# Nanobody designs against UPF0102 protein DES45_104417

The target is UPF0102 protein DES45_104417 from Hyphomicrobiales.

Target sequence: MRNALERRRATFLRGLGAERVALLFLLMKGYRPLARRYAAAGGEIDLIVMRGDTIAFVEVKARGLMDDALAAITPAKRRRFSRAARAWLSRHPWAATKTWRADAVFVAPRRWPRHLPAAFELEMS

Starting nanobody, numbered sequentially: QVQLQESGGGLVQPGGSLRLSCAASGSISSILGMGWYRQAPGKQREQVATIFFDGSTDYADSVKGRFTISRDNAKNTVYLQMNSLKPEDTAVYYCNAFVLRSGDDILQSWGQGTQVTVSS

Predicted complex (target, then binder):
Amino acid sequence: MRNALERRRATFLRGLGAERVALLFLLMKGYRPLARRYAAAGGEIDLIVMRGDTIAFVEVKARGLMDDALAAITPAKRRRFSRAARAWLSRHPWAATKTWRADAVFVAPRRWPRHLPAAFELEMS
Amino acid sequence: QVQLQESGGGLVQPGGSLRLSCAASGSISSILGMGWYRQAPGKQREQVATIFFDGSTDYADSVKGRFTISRDNAKNTVYLQMNSLKPEDTAVYYCNAFVLRSGDDILQSWGQGTQVTVSS
């Protein structure tokens, strides 16, 4: 019975897609969504979420190994991501007093998601 | 489809301890994770601790090191051990479950809440 339950949960999570699995995981941690698939200034951010005084700009990676997924967040990707984050912040002045963080969420088949807070530094200049 | 019953709240002095319990019944095979939220008067409900079906946990910064969430699978019960309590921990504590519905819907199920009061 427990193996069947695990298979049902795994099948359900696969059906959601990586971004929805990541969002579910963050919601269960008490984050609330501010934006999804935000595109601006030539960059993209998969999720923007908030918990307490922290706004997290989230990159979702659907890769098998976390080290490979981290390497895929290249300096060029970080620059584009940061431009989108600055664009979002400029449109939301209330967020100026919050802590800003760039996070990663790793989603792999048949594994529970991994959330890495402060996965890289936002380039704010 | 999932019912949650909290217990264990009460009045305690600063520095004291309490253990909250949350028993789940109904469609428990659909639960993806359970946790505790709290709401103080005039404040928004905030996450305190979460335990996922794989046993991993997450805590709010304000309670890390003082509170421990745990699960007894045989009883379908989640516990929150609260040590070194402070007056700012005073709140109604709600048990919460994330429940998988058919058709990829996710619902939150909530208990009725239990009062924790920390006062000198």

All structures and binding changes here are computed predictions, and none has been checked by measurement.

## F98Y + Q108A

In the binder's CDR3, F98 rests against target L27 and M28, while Q108 has no consistent contact. For F98Y + Q108A, the model expects binding to fall. The design cannot be placed reliably on the target. An added hydroxyl may suit this nonpolar patch poorly, though Q108A could also contribute. The starting design remains the current lead.

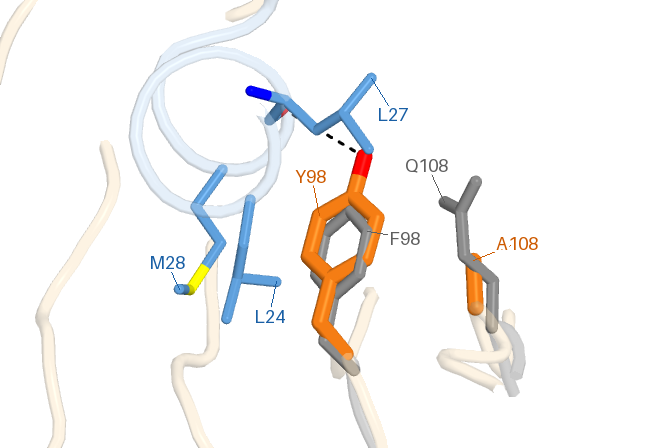
F98Y + Q108A with target L24, L27 and M28, showing old side chains in gray, new ones in orange and target residues in blue. Dashes in these pictures mark polar contacts in a single prediction; the description keeps to bonds found in a majority of the models.

## S30F + D58S

S30 in CDR1 makes no lasting contact, while D58 in CDR2 forms salt bridges with target K29 and R51. For this binder, S30F + D58S is predicted to hinder binding, and neither replacement is kept. The pose is uncertain, perhaps because serine gives up the charge without offering nonpolar surface in return.

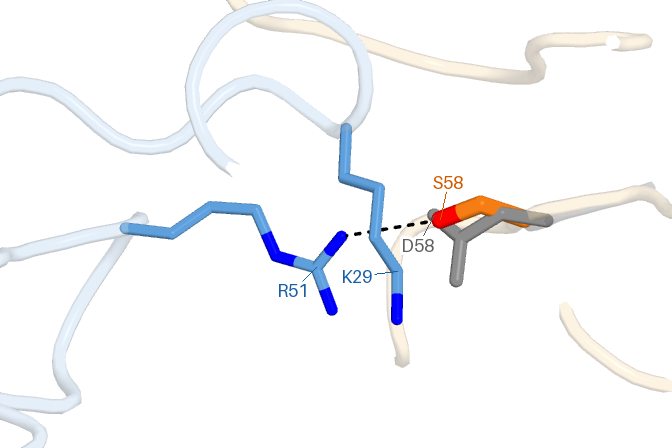
D58S with target K29 and R51.

## F52A + S56T

In CDR2, F52 touches target F25, M28, K29 and W112, and S56 only grazes W112. The predicted interface after F52A + S56T is more stable, making this the current lead.

The binder shifts: A52 still meets target M28 and W112, and T56 both lies against W112 and hydrogen-bonds to it. Binder L32 gains target F12 and L16, although F53 loses R9 and W112. Removing the ring may let the loop settle differently, but the two effects cannot be separated.

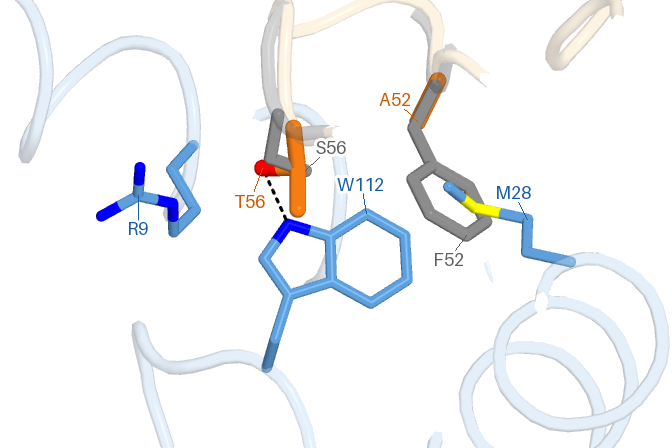
F52A + S56T with target R9, M28 and W112, the old binder overlaid on the new pose.

## D58F + D104G

Binder D58 now leans on target K29 without a salt bridge to it. D104 in CDR3 makes a backbone hydrogen bond to target R36 but sits near the like-charged E19. When D58F + D104G is applied, modelled contact with the target should strengthen, and both replacements join the current lead.

F58 covers target F25, M28 and K29, G104 makes a backbone hydrogen bond to R20, and binder F53 regains R9 and W112. Broader nonpolar contact and relief of charge repulsion are both plausible causes.

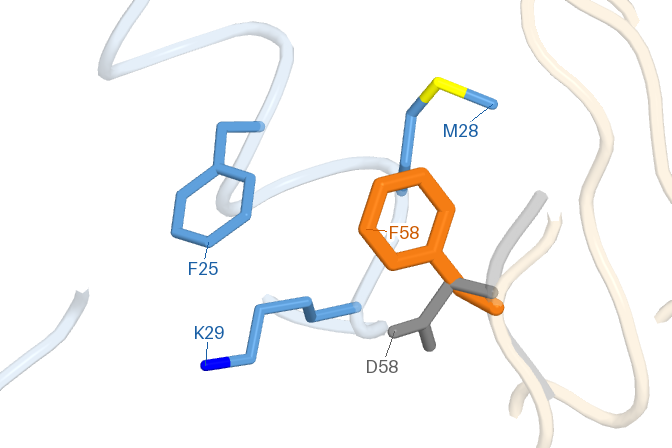
D58F with target F25, M28 and K29.

## G33Y + F98I

G33 in CDR1 just brushes target M28, while binder F98 spans L24, L27 and M28. For G33Y + F98I, the model expects binding to fall sharply, so the current lead stands.

Y33 takes over that patch and hydrogen-bonds to the backbone of target L27 and M28, but I98 hardly reaches L24. Binder T50, A52 and T56 also lose interactions. The tyrosine apparently fails to make up for the missing F98 ring and may disturb CDR2.

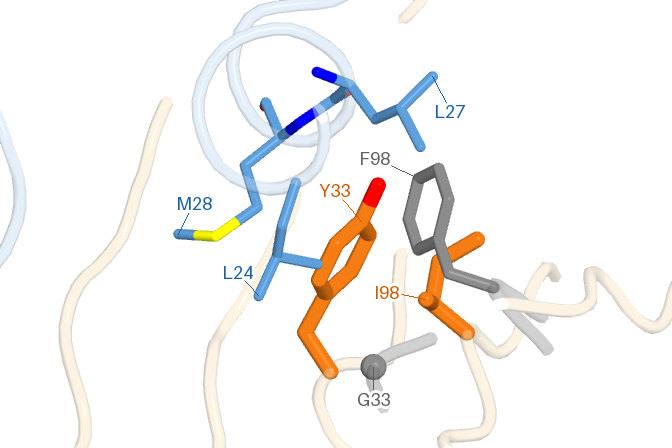
G33Y + F98I with target L24, L27 and M28.

## F58S + F98S

Together, binder F58 and F98 cover target L24, F25, L27, M28 and K29. For this binder, F58S + F98S is predicted to hinder binding severely and is set aside. No dependable pose emerges, probably because two small polar side chains leave this hydrophobic stretch uncovered.

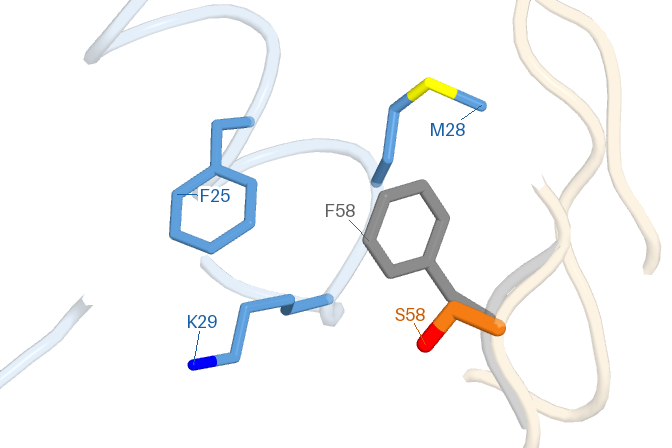
F58S with target F25, M28 and K29, the variant overlaid on the earlier pose.

## F98D + I106Y

Binder F98 and I106, both in CDR3, share target L24 and L27, with F98 also reaching M28. The predicted interface after F98D + I106Y is much less stable, leaving the current lead unchanged. The binder's placement is unresolved. Burying a carboxylate among leucines is likely costly, and tyrosine may be too bulky at 106.

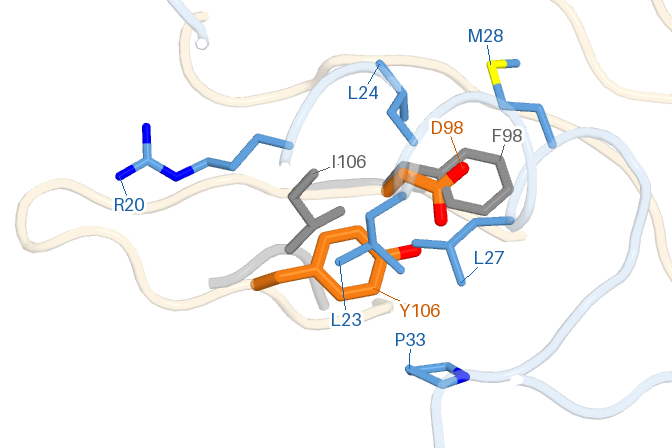
F98D + I106Y with target R20, L23, L24, L27 and M28, the variant overlaid on the earlier pose.

## F53M + D54Q

In CDR2, F53 touches target R9, F12 and W112. D54 forms a salt bridge with R9 and lies against W112, hydrogen-bonding to it. When F53M + D54Q is applied, modelled contact should weaken, and the pair is dropped.

M53 finds no stable partner, and Q54 keeps only nonpolar contact with W112. Flexible methionine may substitute poorly for a flat ring, and neutral glutamine cannot form the salt bridge.

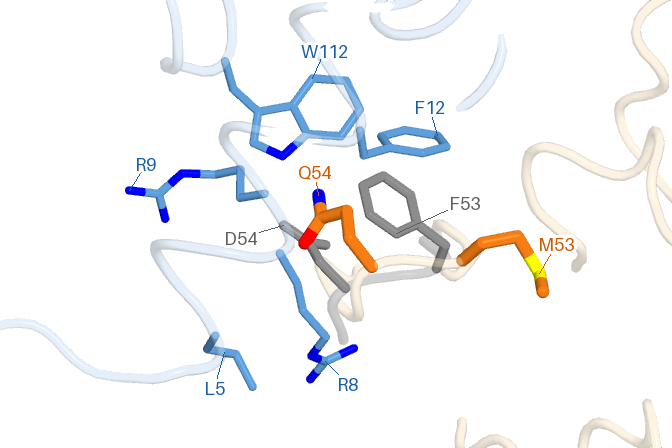
F53M + D54Q with target L5, R8, R9, F12 and W112.

## F53D + D54R

These replacements alter the same binder residues, which link target R9 and W112. For F53D + D54R, the model expects binding to fall steeply, so the current lead stays. Neither new side chain holds a contact. Aspartate lacks the ring's broad surface, and arginine at 54 may be repelled by target R9.

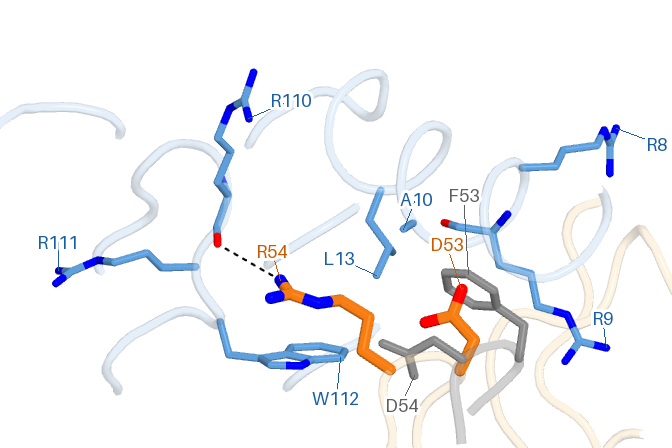
F53D + D54R with target R8, R9, R110, R111 and W112.

## L32F + F53Y

L32 in CDR1 touches target F12 and L24, while binder F53 meets R9, F12 and W112. For this binder, L32F + F53Y is predicted to help binding, and the design becomes the current lead.

In a shifted pose, F32 lies against target R9, F12 and L13, and Y53 spans E6, R9, A10, L13 and W112. Binder I28 and I31 gain backbone hydrogen bonds to R9, while D54 loses its salt bridge. The two rings seem to fit the target's N-terminal helix together, with tyrosine's polar tip suiting its charged residues.

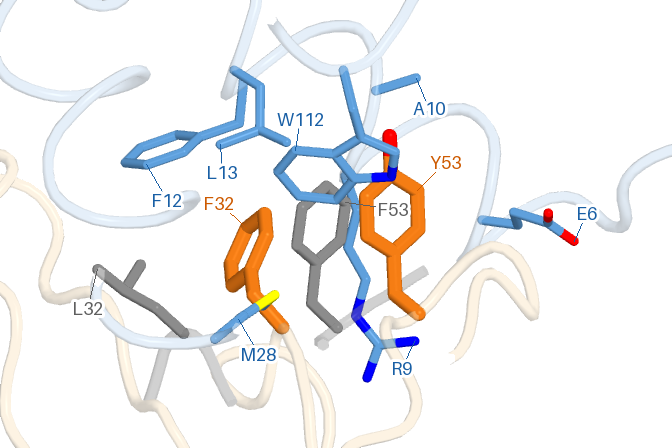
L32F + F53Y with target E6, R9, A10, F12, L13 and W112.

## Y53V + G103Y

Binder Y53 bridges that helix and target W112, while G103 in CDR3 only skims R20. The predicted interface after Y53V + G103Y is far less stable, and neither replacement is retained.

V53 reaches only target F12, and Y103 makes a backbone hydrogen bond to R20. The binder moves, and I28, I31 and F32 lose their hold on R9, although D54 recovers its salt bridge. Valine is probably too short to support the previous arrangement.

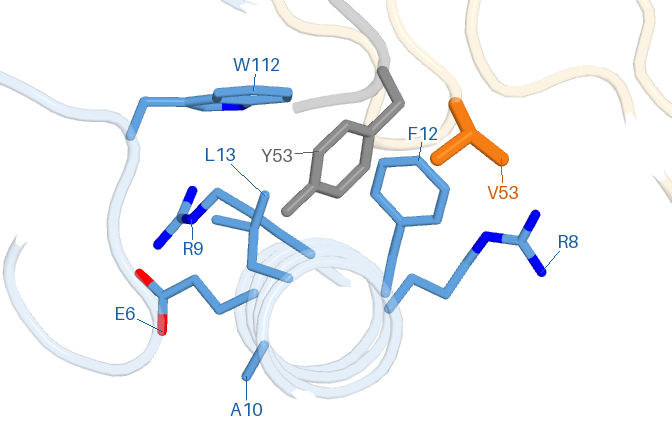
Y53V with target E6, R9, A10, F12, L13 and W112.

## Y53Q + G104E

Binder Y53 again starts against the helix and target W112, and G104 has a backbone hydrogen bond to R20. When Y53Q + G104E is applied, modelled contact should weaken greatly, so the current lead is kept.

Q53 retains only W112, and E104 preserves the backbone bond without adding a salt bridge. The pose shifts and the same CDR1 contacts with target R9 vanish, suggesting that polarity cannot stand in for the ring.

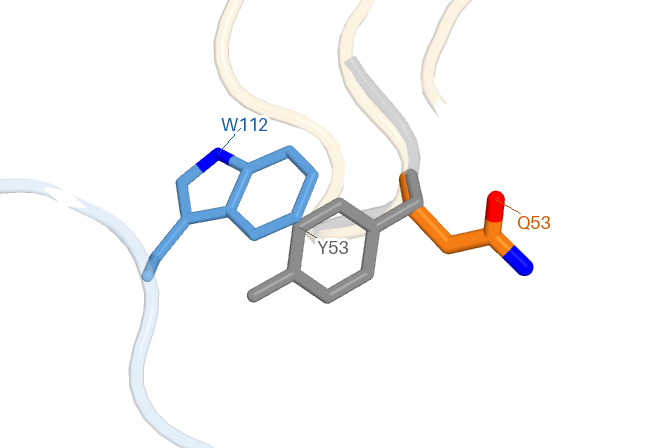
Y53Q with target W112, the old binder overlaid on the new pose.

## I31F + D54S

I31 in CDR1 makes a backbone hydrogen bond to target R9, and binder D54 touches and hydrogen-bonds to W112. For I31F + D54S, the model expects binding to fall substantially, and the design is discarded. Both new residues preserve those interactions, while binder Y53 loses target A10 and L100 gains L16. These small differences do not explain the decline.

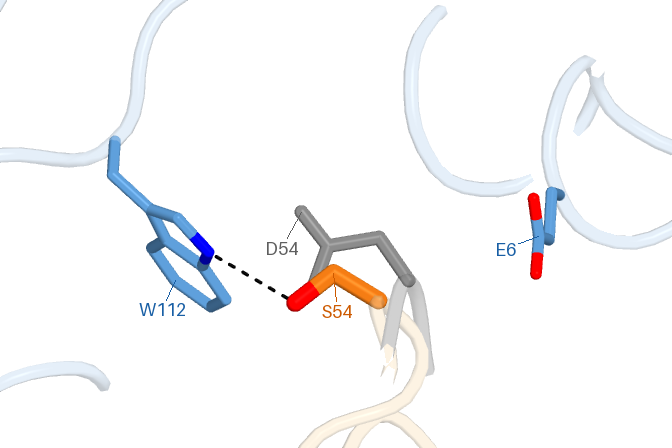
D54S with target E6 and W112.

## S29L + F58V

S29 in CDR1 lightly touches target L5 and R9, while binder F58 covers F25, M28 and K29. For this binder, S29L + F58V is predicted to hinder binding markedly and is not carried forward.

L29 gains contact with target L5 and a backbone hydrogen bond to R9, but V58 reaches only K29. Uncovering F25 and M28 likely outweighs those gains, so size seems to matter at 58 as well as hydrophobicity.

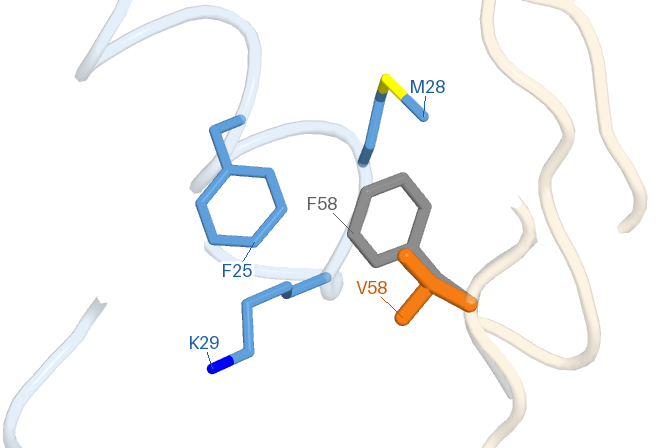
F58V with target F25, M28 and K29.

## F32K + S102L

Binder F32 sits against target R9, F12 and L13, and S102 in CDR3 grazes F12. The predicted interface after F32K + S102L is much less stable, and the current lead remains.

K32 meets target F12 and L24, while L102 has no persistent contact. The binder shifts, losing the I28 and I31 backbone bonds to R9 even as D54 regains its salt bridge. Lysine lacks the ring and may be repelled by that arginine.

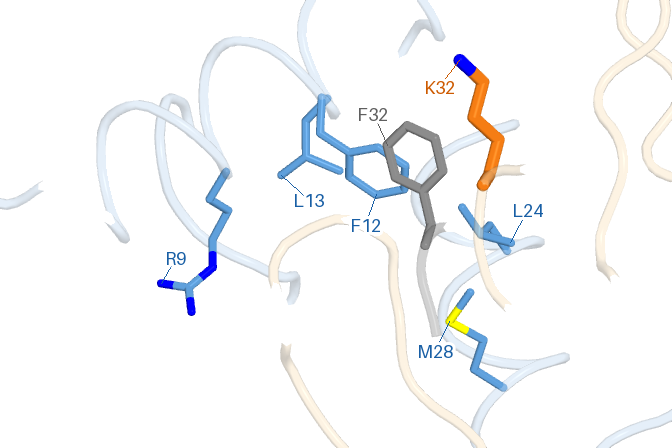
F32K with target R9, F12, L13, L24 and M28.

## What the target wants from a binder

The best design carries L32F + F52A + F53Y + S56T + D58F + D104G. It has a confidently modelled interface and is predicted to bind far better than the starting nanobody.

Its sequence: QVQLQESGGGLVQPGGSLRLSCAASGSISSIFGMGWYRQAPGKQREQVATIAYDGTTFYADSVKGRFTISRDNAKNTVYLQMNSLKPEDTAVYYCNAFVLRSGGDILQSWGQGTQVTVSS

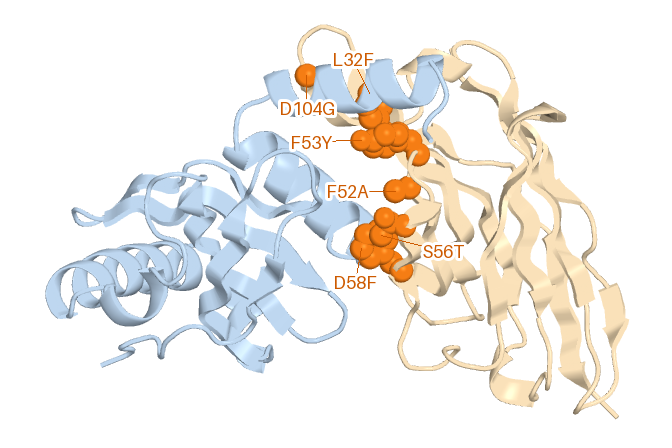
The final complex, with the target pale blue, the binder pale orange and side chains that differ from the start as orange spheres.

The predictions favor aromatic side chains on two target helices. Binder F32 and Y53 cover the region around target R9 and L13, supported by backbone bonds from I28 and I31. Binder F58, F98 and I106 cover the largely hydrophobic stretch from target L23 to K29, where Q47 and T50 hydrogen-bond to the M28 backbone.

Around target W112, the favored combination is a small A52 with D54 and T56. Near target R20, it is a neutral G104 making a backbone bond and an acidic D105 making a salt bridge.

The predictions argue against giving up the rings at binder 32, 53, 58 and 98, adding polarity at 98, or placing positive charge near target R9. Every design changed two residues at once, so these preferences for individual positions remain inferences.